A minibinder against a DUF6911 family protein

The starting design was a 76-residue helical minibinder that sat with its fourth helix across the strands and neighbouring loops of its target, a DUF6911 family protein from Gammaproteobacteria. Nothing was measured experimentally; the structures and binding effects were all computed.

Target sequence: MSNSEVCEKAVFELCALDDLSCPPAEVTDNPVWPRVSESLERIYEVGGFVELRVSGGSQGFVKRLYMKAIPGKYRLVILTRSSDPKAELQEWWESGSSKFRGVISIGDDEWDARTVCSDLSVAKVIFKEFFDSGDLSSGLRQMRSQWDPKP

Starting binder sequence: MDEIDEVVDYLLSDLSDEDKEFVKRIVRFLFKHPAAFFYFIEIIEDVDDDDDEDLRLIKTAFKLYRKLKLLRFLRR

Modelled complex:
């Protein structure tokens, strides 16, 4: 029989599609970290999306972590189990207090430049935390609800 | 019934039917004219709405528009 420690870990599904490929997205059940990391790198360079979602095992506050990118730029979005439906869907914002400086187009929509990141290591740290723990704590502090987008 | 109707009815259930329809109309306008969102968002977020119910509803509609964009973003 399996180790009880294994039964307590989150089980993930990795879903990815780069902008050069046709649907359906590539789905990997129970991925290993190198596969997640490679997907992030590819999508960061080419454009497309990567989603890591809890599909079984231990359930935390964060259900899904999603990256959508164009070459060299991306946004992160999370879906949570918040009891407040206005806080269920959150998006990454750059650290600190910053002024509006315009928009960046990603996914045929325009987004506040303060919610767009160009440093892949930020996404990797957040995805790694989610992958390792099944949830976010440090990464969650970088997320904001759509209801209160100003810092 | 479309996604806008569902989200407004769910998230804004405490609003009157009249106020819900006002919000829905603004959200639909923003989907038809997305440039309007960016021309006005900086102003809308900064304007004091303490004594203006219509402005509060407009701010709500702008926030809801962004939420719906994010929902569509997740579904693609």
């Amino acid at each position: 029989m399996s180790n009880s420690e294994v039964c307590e870990k989150a089980v993930f599904e990795l879903c990815a599609l780069d902008d050069l490929s046709c649907p359906p997205a590539e789905v990997t059940d129970n991925p290993v970290w190198p596969r997640v990391s490679e997907s992030l790198e590819r999508i960061y360079e080419v454009g497309g999306f990567v989603e890591l979602r809890v599909s079984g095992g231990s359930q935390g506050f964060v259900k899904r972590l999603y990256m959508k990118a164009i070459p060299g730029k991306y946004r992160l979005v999370i879906l949570t189990r918040s009891s407040d439906p206005k806080a269920e869907l959150q998006e990454w914002w750059e650290s600190g207090s910053s002024k509006f400086r315009g928009v960046i187009s990603i996914g045929d929509d325009e987004w506040d430049a303060r919610t767009v990141c160009s440093d892949l290591s930020v996404a990797k740290v957040i995805f790694k935390e989610f992958f390792d723990s099944g949830d976010l704590s440090s990464g969650l502090r970088q997320m904001r609800s759509q209801w209160d987008p100003k810092p | 019934m479309d996604e806008i109707d569902e989200v407004v009815d769910y998230l804004l259930s405490d609003l009157s039917d009249e106020d819900k329809e006002f919000v829905k109309r603004i959200v639909r306008f923003l989907f038809k004219h997305p440039a309007a969102f960016f021309y006005f968002i900086e102003i809308i977020e900064d304007v004091d709405d303490d004594d203006d119910e219509d402005l509060r509803l407009i701010k709500t509609a702008f926030k809801l528009y962004r939420k719906l964009k994010l929902l569509r973003f997740l579904r693609r």

On helix 4, L70, F73 and L74 covered a patch formed by target Y66, V77, L89 and W111. Binder R66 paired with target E91, K69 reached target D109 to W111, and K63, L64 and K67 gathered around target W147. From the sides, helix 1 touched target P85, and helix 3 met target F100, V103 and K150. This design was the first baseline.

Basically, T60L in helix 4 pushed predicted binding nowhere. Threonine only grazed target W147, and the greasier leucine did the same. Binder L74 lost its packing against target V77 and L89 at no evident cost. The substitution was not kept.

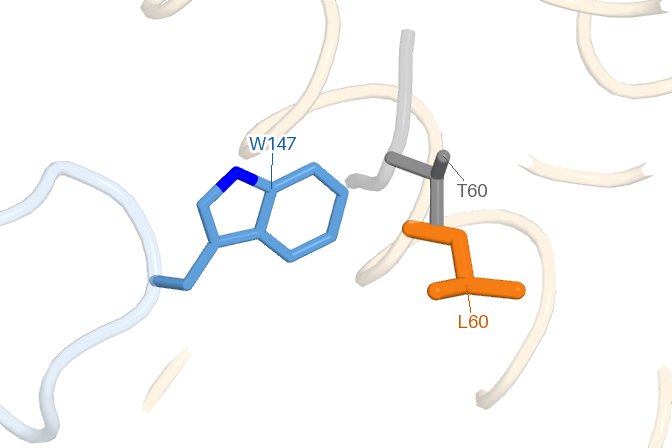
T60L beside target W147, with the old side chain in gray, the new one in orange and the target in blue. Each close-up shows one of several predicted models, with close polar atoms joined by dashes; only those that persist from model to model count as bonds in the text.

Under L11I/D46Q, the modelled interface became neither stronger nor weaker. In helix 1, isoleucine gave up leucine's contact with target P85. In helix 3, neutral glutamine lost the salt bridge to target K150, and binder E45 also left that lysine. These flanking contacts seemed to count for little, and the baseline stayed.

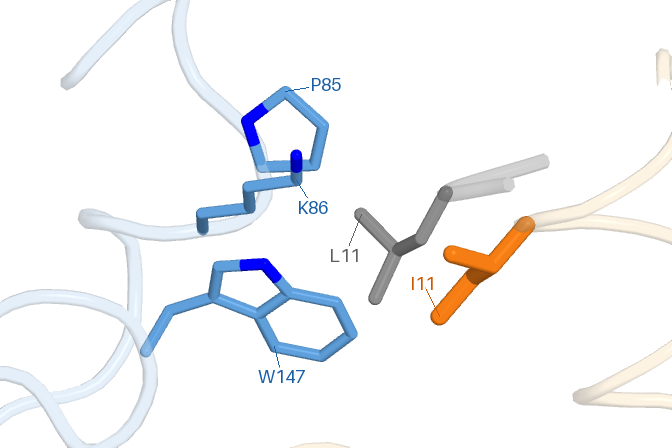
L11I with target P85, K86 and W147.

R66L/L74V on the target was a probable wash, by prediction. Leucine at 66 still touched target Q146 but shed both the salt bridge to E91 and the like-charge approach to R75, changes that may have cancelled. The shorter valine at 74 kept target Y66 and V77 but lost L89, while binder K69 gained a salt bridge to target D109. Neither substitution was carried forward.

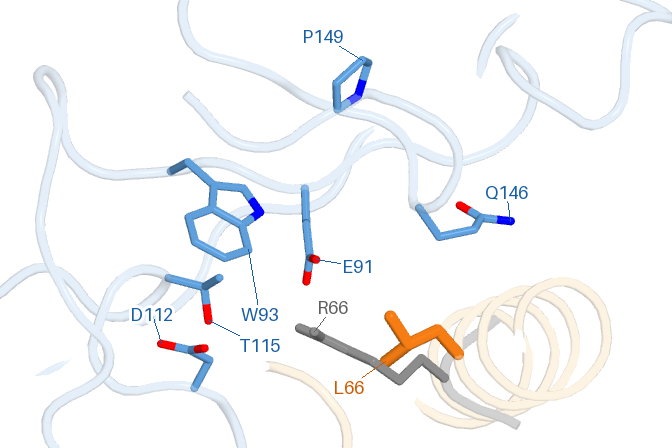
R66L among target E91, W93, D112, T115, Q146 and P149.

The predicted grip of the L70N mutant on the target tightened. Leucine had rested against target L89, E91, W111 and Q146. Asparagine kept the packing on L89 and W111 and hydrogen-bonded to target R75 and E91, so a small amide apparently suited those charged neighbours better than a hydrocarbon did. Binder F73 also picked up target I106, and L74 picked up target L79. L70N became the baseline.

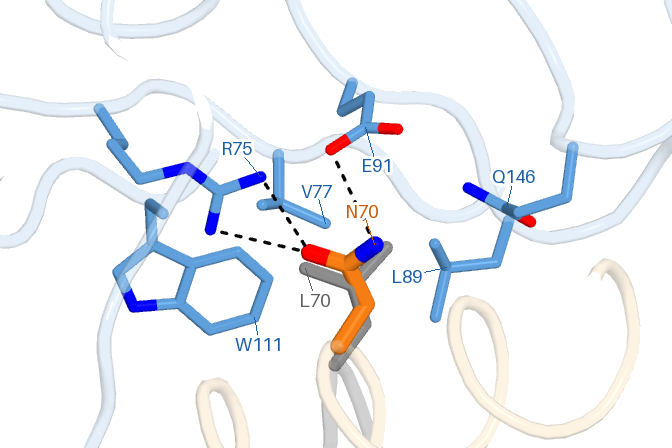
L70N among target R75, V77, L89, E91, W111 and Q146.

Basically, K63R left computed binding where it was. Arginine lay against target Q146 and W147 just as lysine had, one long, positive side chain standing in for another. The baseline kept its lysine.

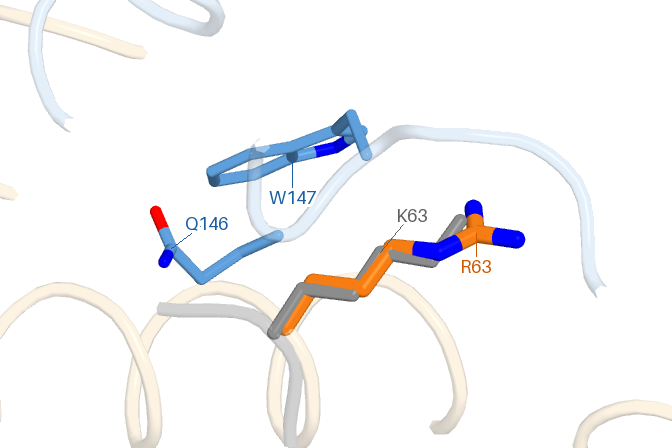
K63R beside target Q146 and W147.

Under R72L, the predicted interface became far weaker. The binder could no longer be placed reliably on the target, although this helix 4 arginine had only brushed target D109. Positive charge near that acid may have mattered, but so faint a contact did not explain so large a loss. The mutant was dropped.

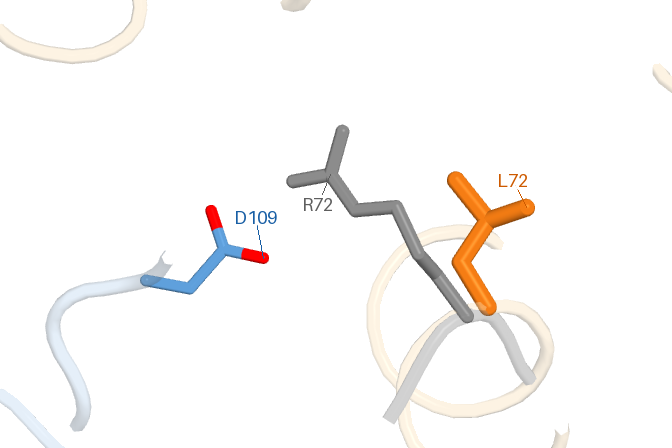
R72L near target D109.

N70Q on the target was modelled as a probable impairment, and a large one. Glutamine still hydrogen-bonded to target R75 and E91 and touched W111, but its packing shifted from L89 to V77. Binder R66 lost its salt bridge to target E91, and L74 left target L79. The extra methylene may have preserved the hydrogen bonds at the expense of the surrounding fit. Asparagine stayed.

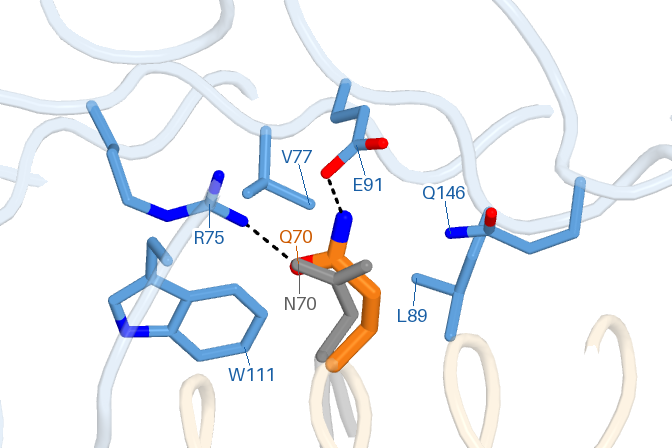
N70Q with target R75, V77, L89, E91, W111 and Q146.

The computed grip of the K69V mutant loosened sharply. In the baseline, lysine lay along target D109 and W111, formed a salt bridge with D109 and hydrogen-bonded to the E110 backbone. Valine, short and nonpolar, retained only W111. Binder R76 took over the pairing with target D109, evidently without making up the difference, and the substitution was discarded.

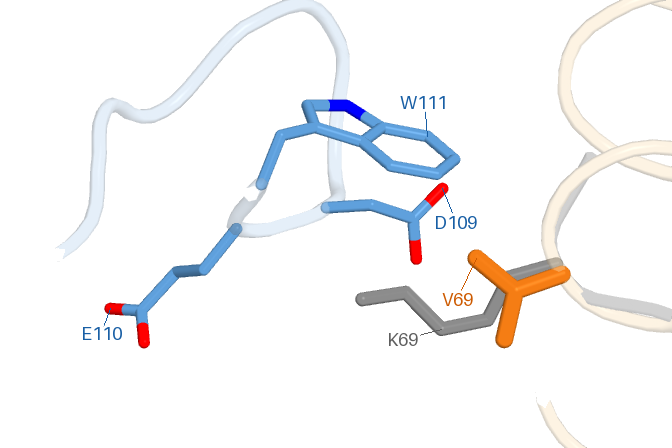
K69V beside target D109, E110 and W111.

Basically, K69N pushed predicted binding far downward. No dependable bound arrangement emerged, so there were no new contacts to read. Taken with valine, this suggested that polarity alone was insufficient, and that engaging target D109 and the E110 backbone took lysine's reach and charge. K69 remained.

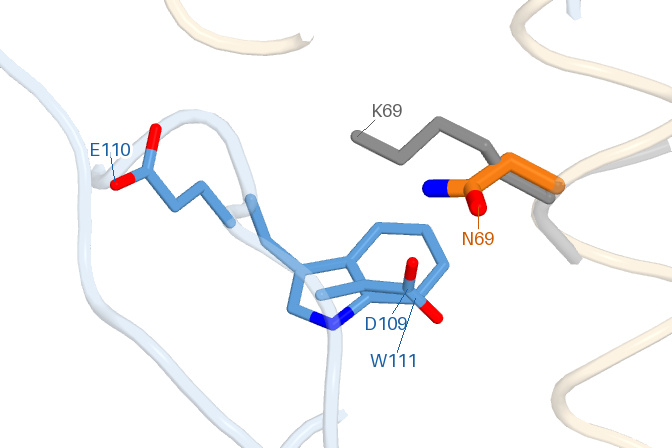
K69N with target D109, E110 and W111.

Under K63N, the modelled interface was about as strong as before. Asparagine maintained lysine's contacts with target Q146 and W147, though binder E42 lost a salt bridge it had made to target K150 in the baseline. Position 63 appeared to need neither length nor charge. The baseline was unchanged.

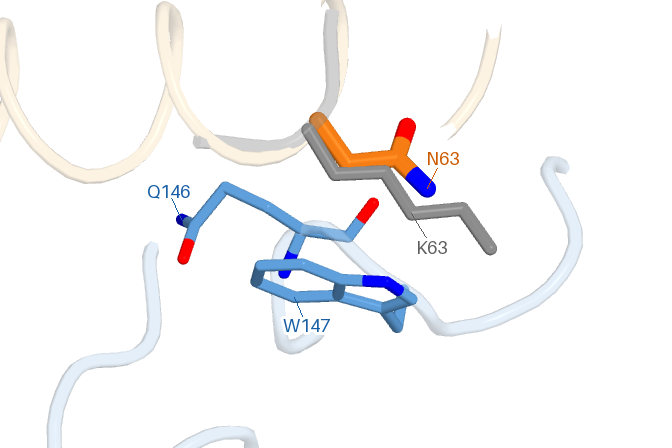
K63N beside target Q146 and W147.

For E42K/N70S on the target, the prediction was a probable impairment. Lysine at 42, in helix 3, stayed on target F100 and removed a like-charge approach to D112, but forfeited the salt bridges to R114 and K150. Serine at 70 kept target L89 and hydrogen-bonded to Q146, while losing R75, E91 and W111, perhaps for want of reach. Either substitution could have been responsible, and neither was kept.

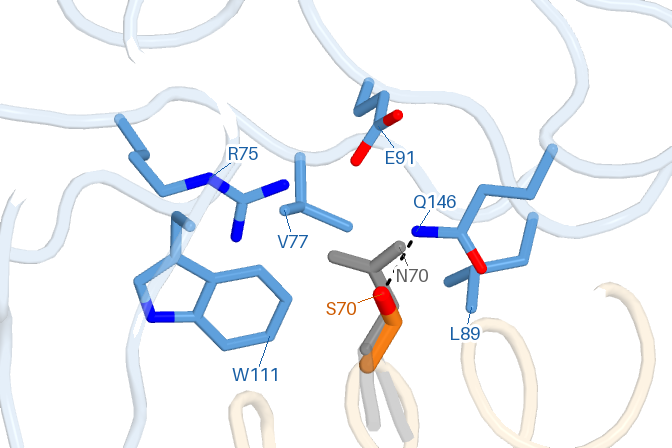
N70S among target R75, V77, L89, E91, W111 and Q146.

The predicted grip of the N70M mutant loosened greatly, leaving no trustworthy placement of the binder. Methionine is longer than asparagine and has no amide to offer target R75 and E91. Together with leucine, glutamine and serine, it pointed to a site sensitive to both length and hydrogen bonding. The baseline held.

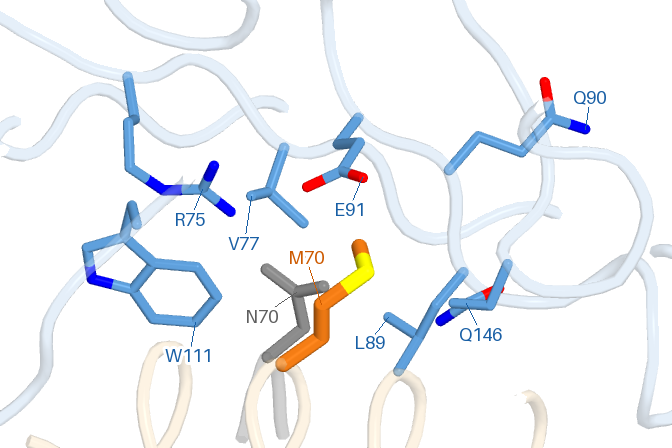
N70M with target R75, V77, L89, Q90, E91, W111 and Q146.

Basically, R72Q pushed computed binding downward. Arginine's glancing contact with target D109 disappeared, glutamine found no lasting partner, and binder R66 again sat close to the like-charged target R75. Both neutral replacements at 72 had now fared worse, the polar one less severely, which was consistent with a longer-range benefit from the positive charge. Arginine was retained.

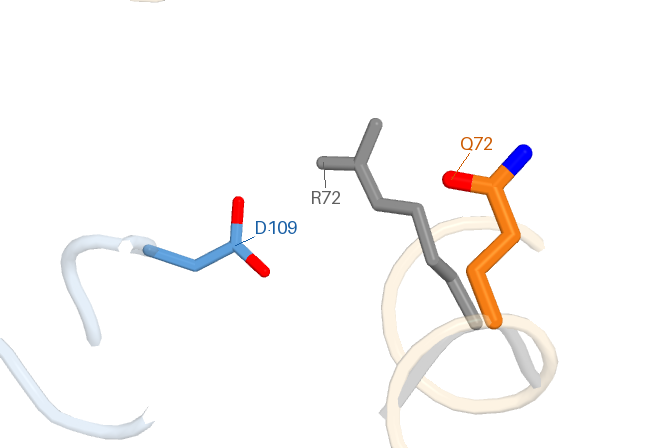
R72Q near target D109.

Under L71Y, the predicted interface neither strengthened nor weakened. Tyrosine preserved leucine's packing against target L89 and added a hydrogen bond to target E88. That bond may have been worth little more than the bonds to water it replaced. The substitution was not adopted.

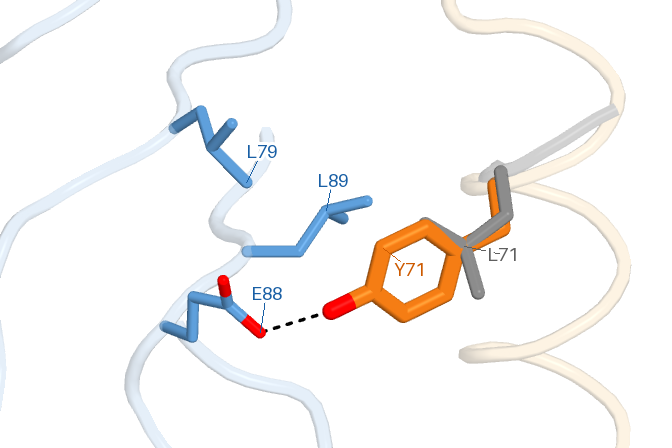
L71Y beside target L79, E88 and L89.

I41Q on the target was computed to be a probable improvement. This helix 3 isoleucine had made no persistent contact, and glutamine only skimmed target F100, D112 and R114. Meanwhile binder L74 traded target V77 for target R64. An amide may have been more comfortable beside that charged patch, but the contacts did not really account for the gain. I41Q joined L70N in the baseline.

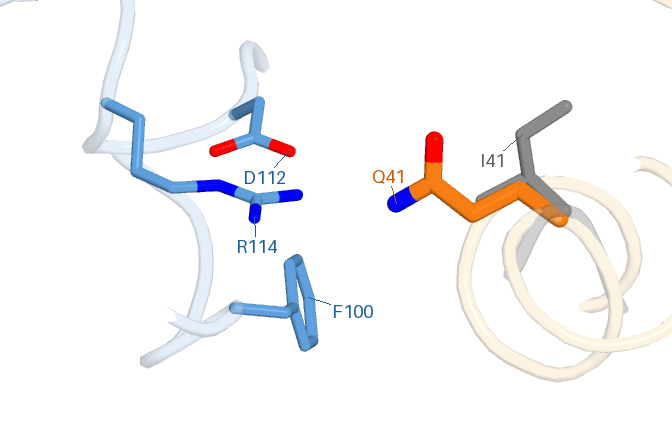
I41Q near target F100, D112 and R114.

The modelled grip of the K67Y/F73M mutant tightened. Tyrosine at 67 gave up lysine's hydrogen bond to the target P85 backbone, kept Q146 and W147, and extended onto L89. Methionine at 73 retained the backbone hydrogen bond to target Y66 and the packing on Y66, K68, R75 and W111, but let go of V77 and I106. In helix 1, binder Y10 gained a hydrogen bond to target E88, and L11 reached target W147. A ring spanning L89 and W147 was a plausible benefit, as was a more flexible residue at 73, but neither substitution was tested alone. Both were carried forward.

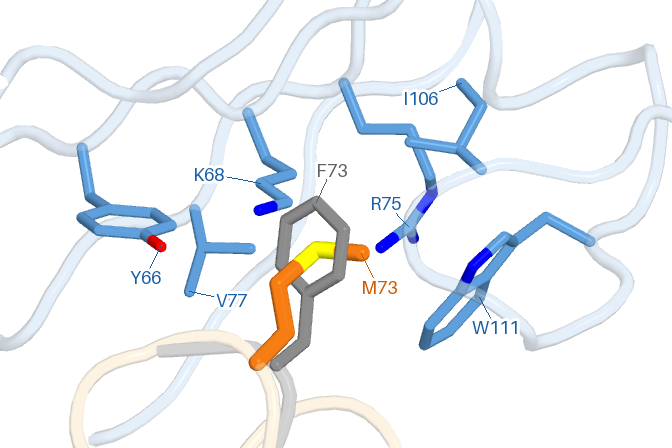
F73M among target Y66, K68, R75, V77, I106 and W111.

The best design overall was therefore I41Q/K67Y/L70N/F73M. It was predicted to bind far better than the starting design, and its interface was modelled with confidence.

Final binder sequence: MDEIDEVVDYLLSDLSDEDKEFVKRIVRFLFKHPAAFFYFQEIIEDVDDDDDEDLRLIKTAFKLYRYLKNLRMLRR

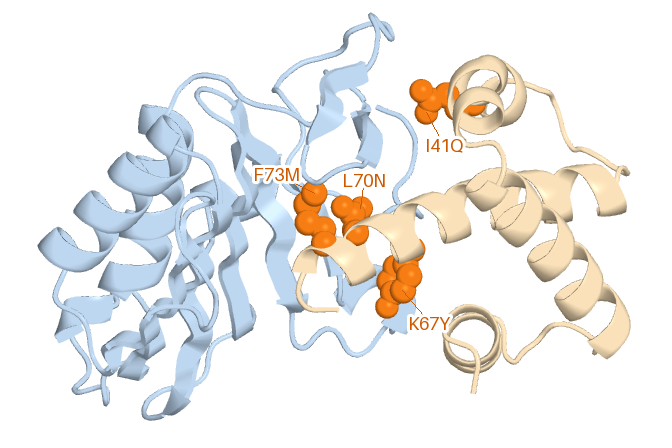
The whole final complex, with the target in pale blue, the binder in pale orange and the side chains that differ from the start as orange spheres.

Taken together, the predictions favored a helix that covered the target's hydrophobic patch while satisfying the charges around it. The clearest preference was for asparagine at binder position 70, hydrogen-bonded to target R75 and E91 while still resting on L89 and W111. They also favored lysine at 69, reaching target D109 and the E110 backbone, and arginine at 72 despite its slight contact. Tyrosine at 67 and methionine at 73 were favored as a pair, with a hydrophobic residue at 74 against target Y66 and V77. On helix 3, glutamine was preferred to isoleucine at 41, and F38 supplied packing whose importance went untested.

Binder positions 60, 63 and 71 tolerated the substitutions tried without predicted gain, as did the pairs 11/46 and 66/74. The changes to avoid, by these predictions, were a longer side chain at 70, even one with the same amide, neutral replacements at 69 or 72, and charge reversal at 42 combined with serine at 70.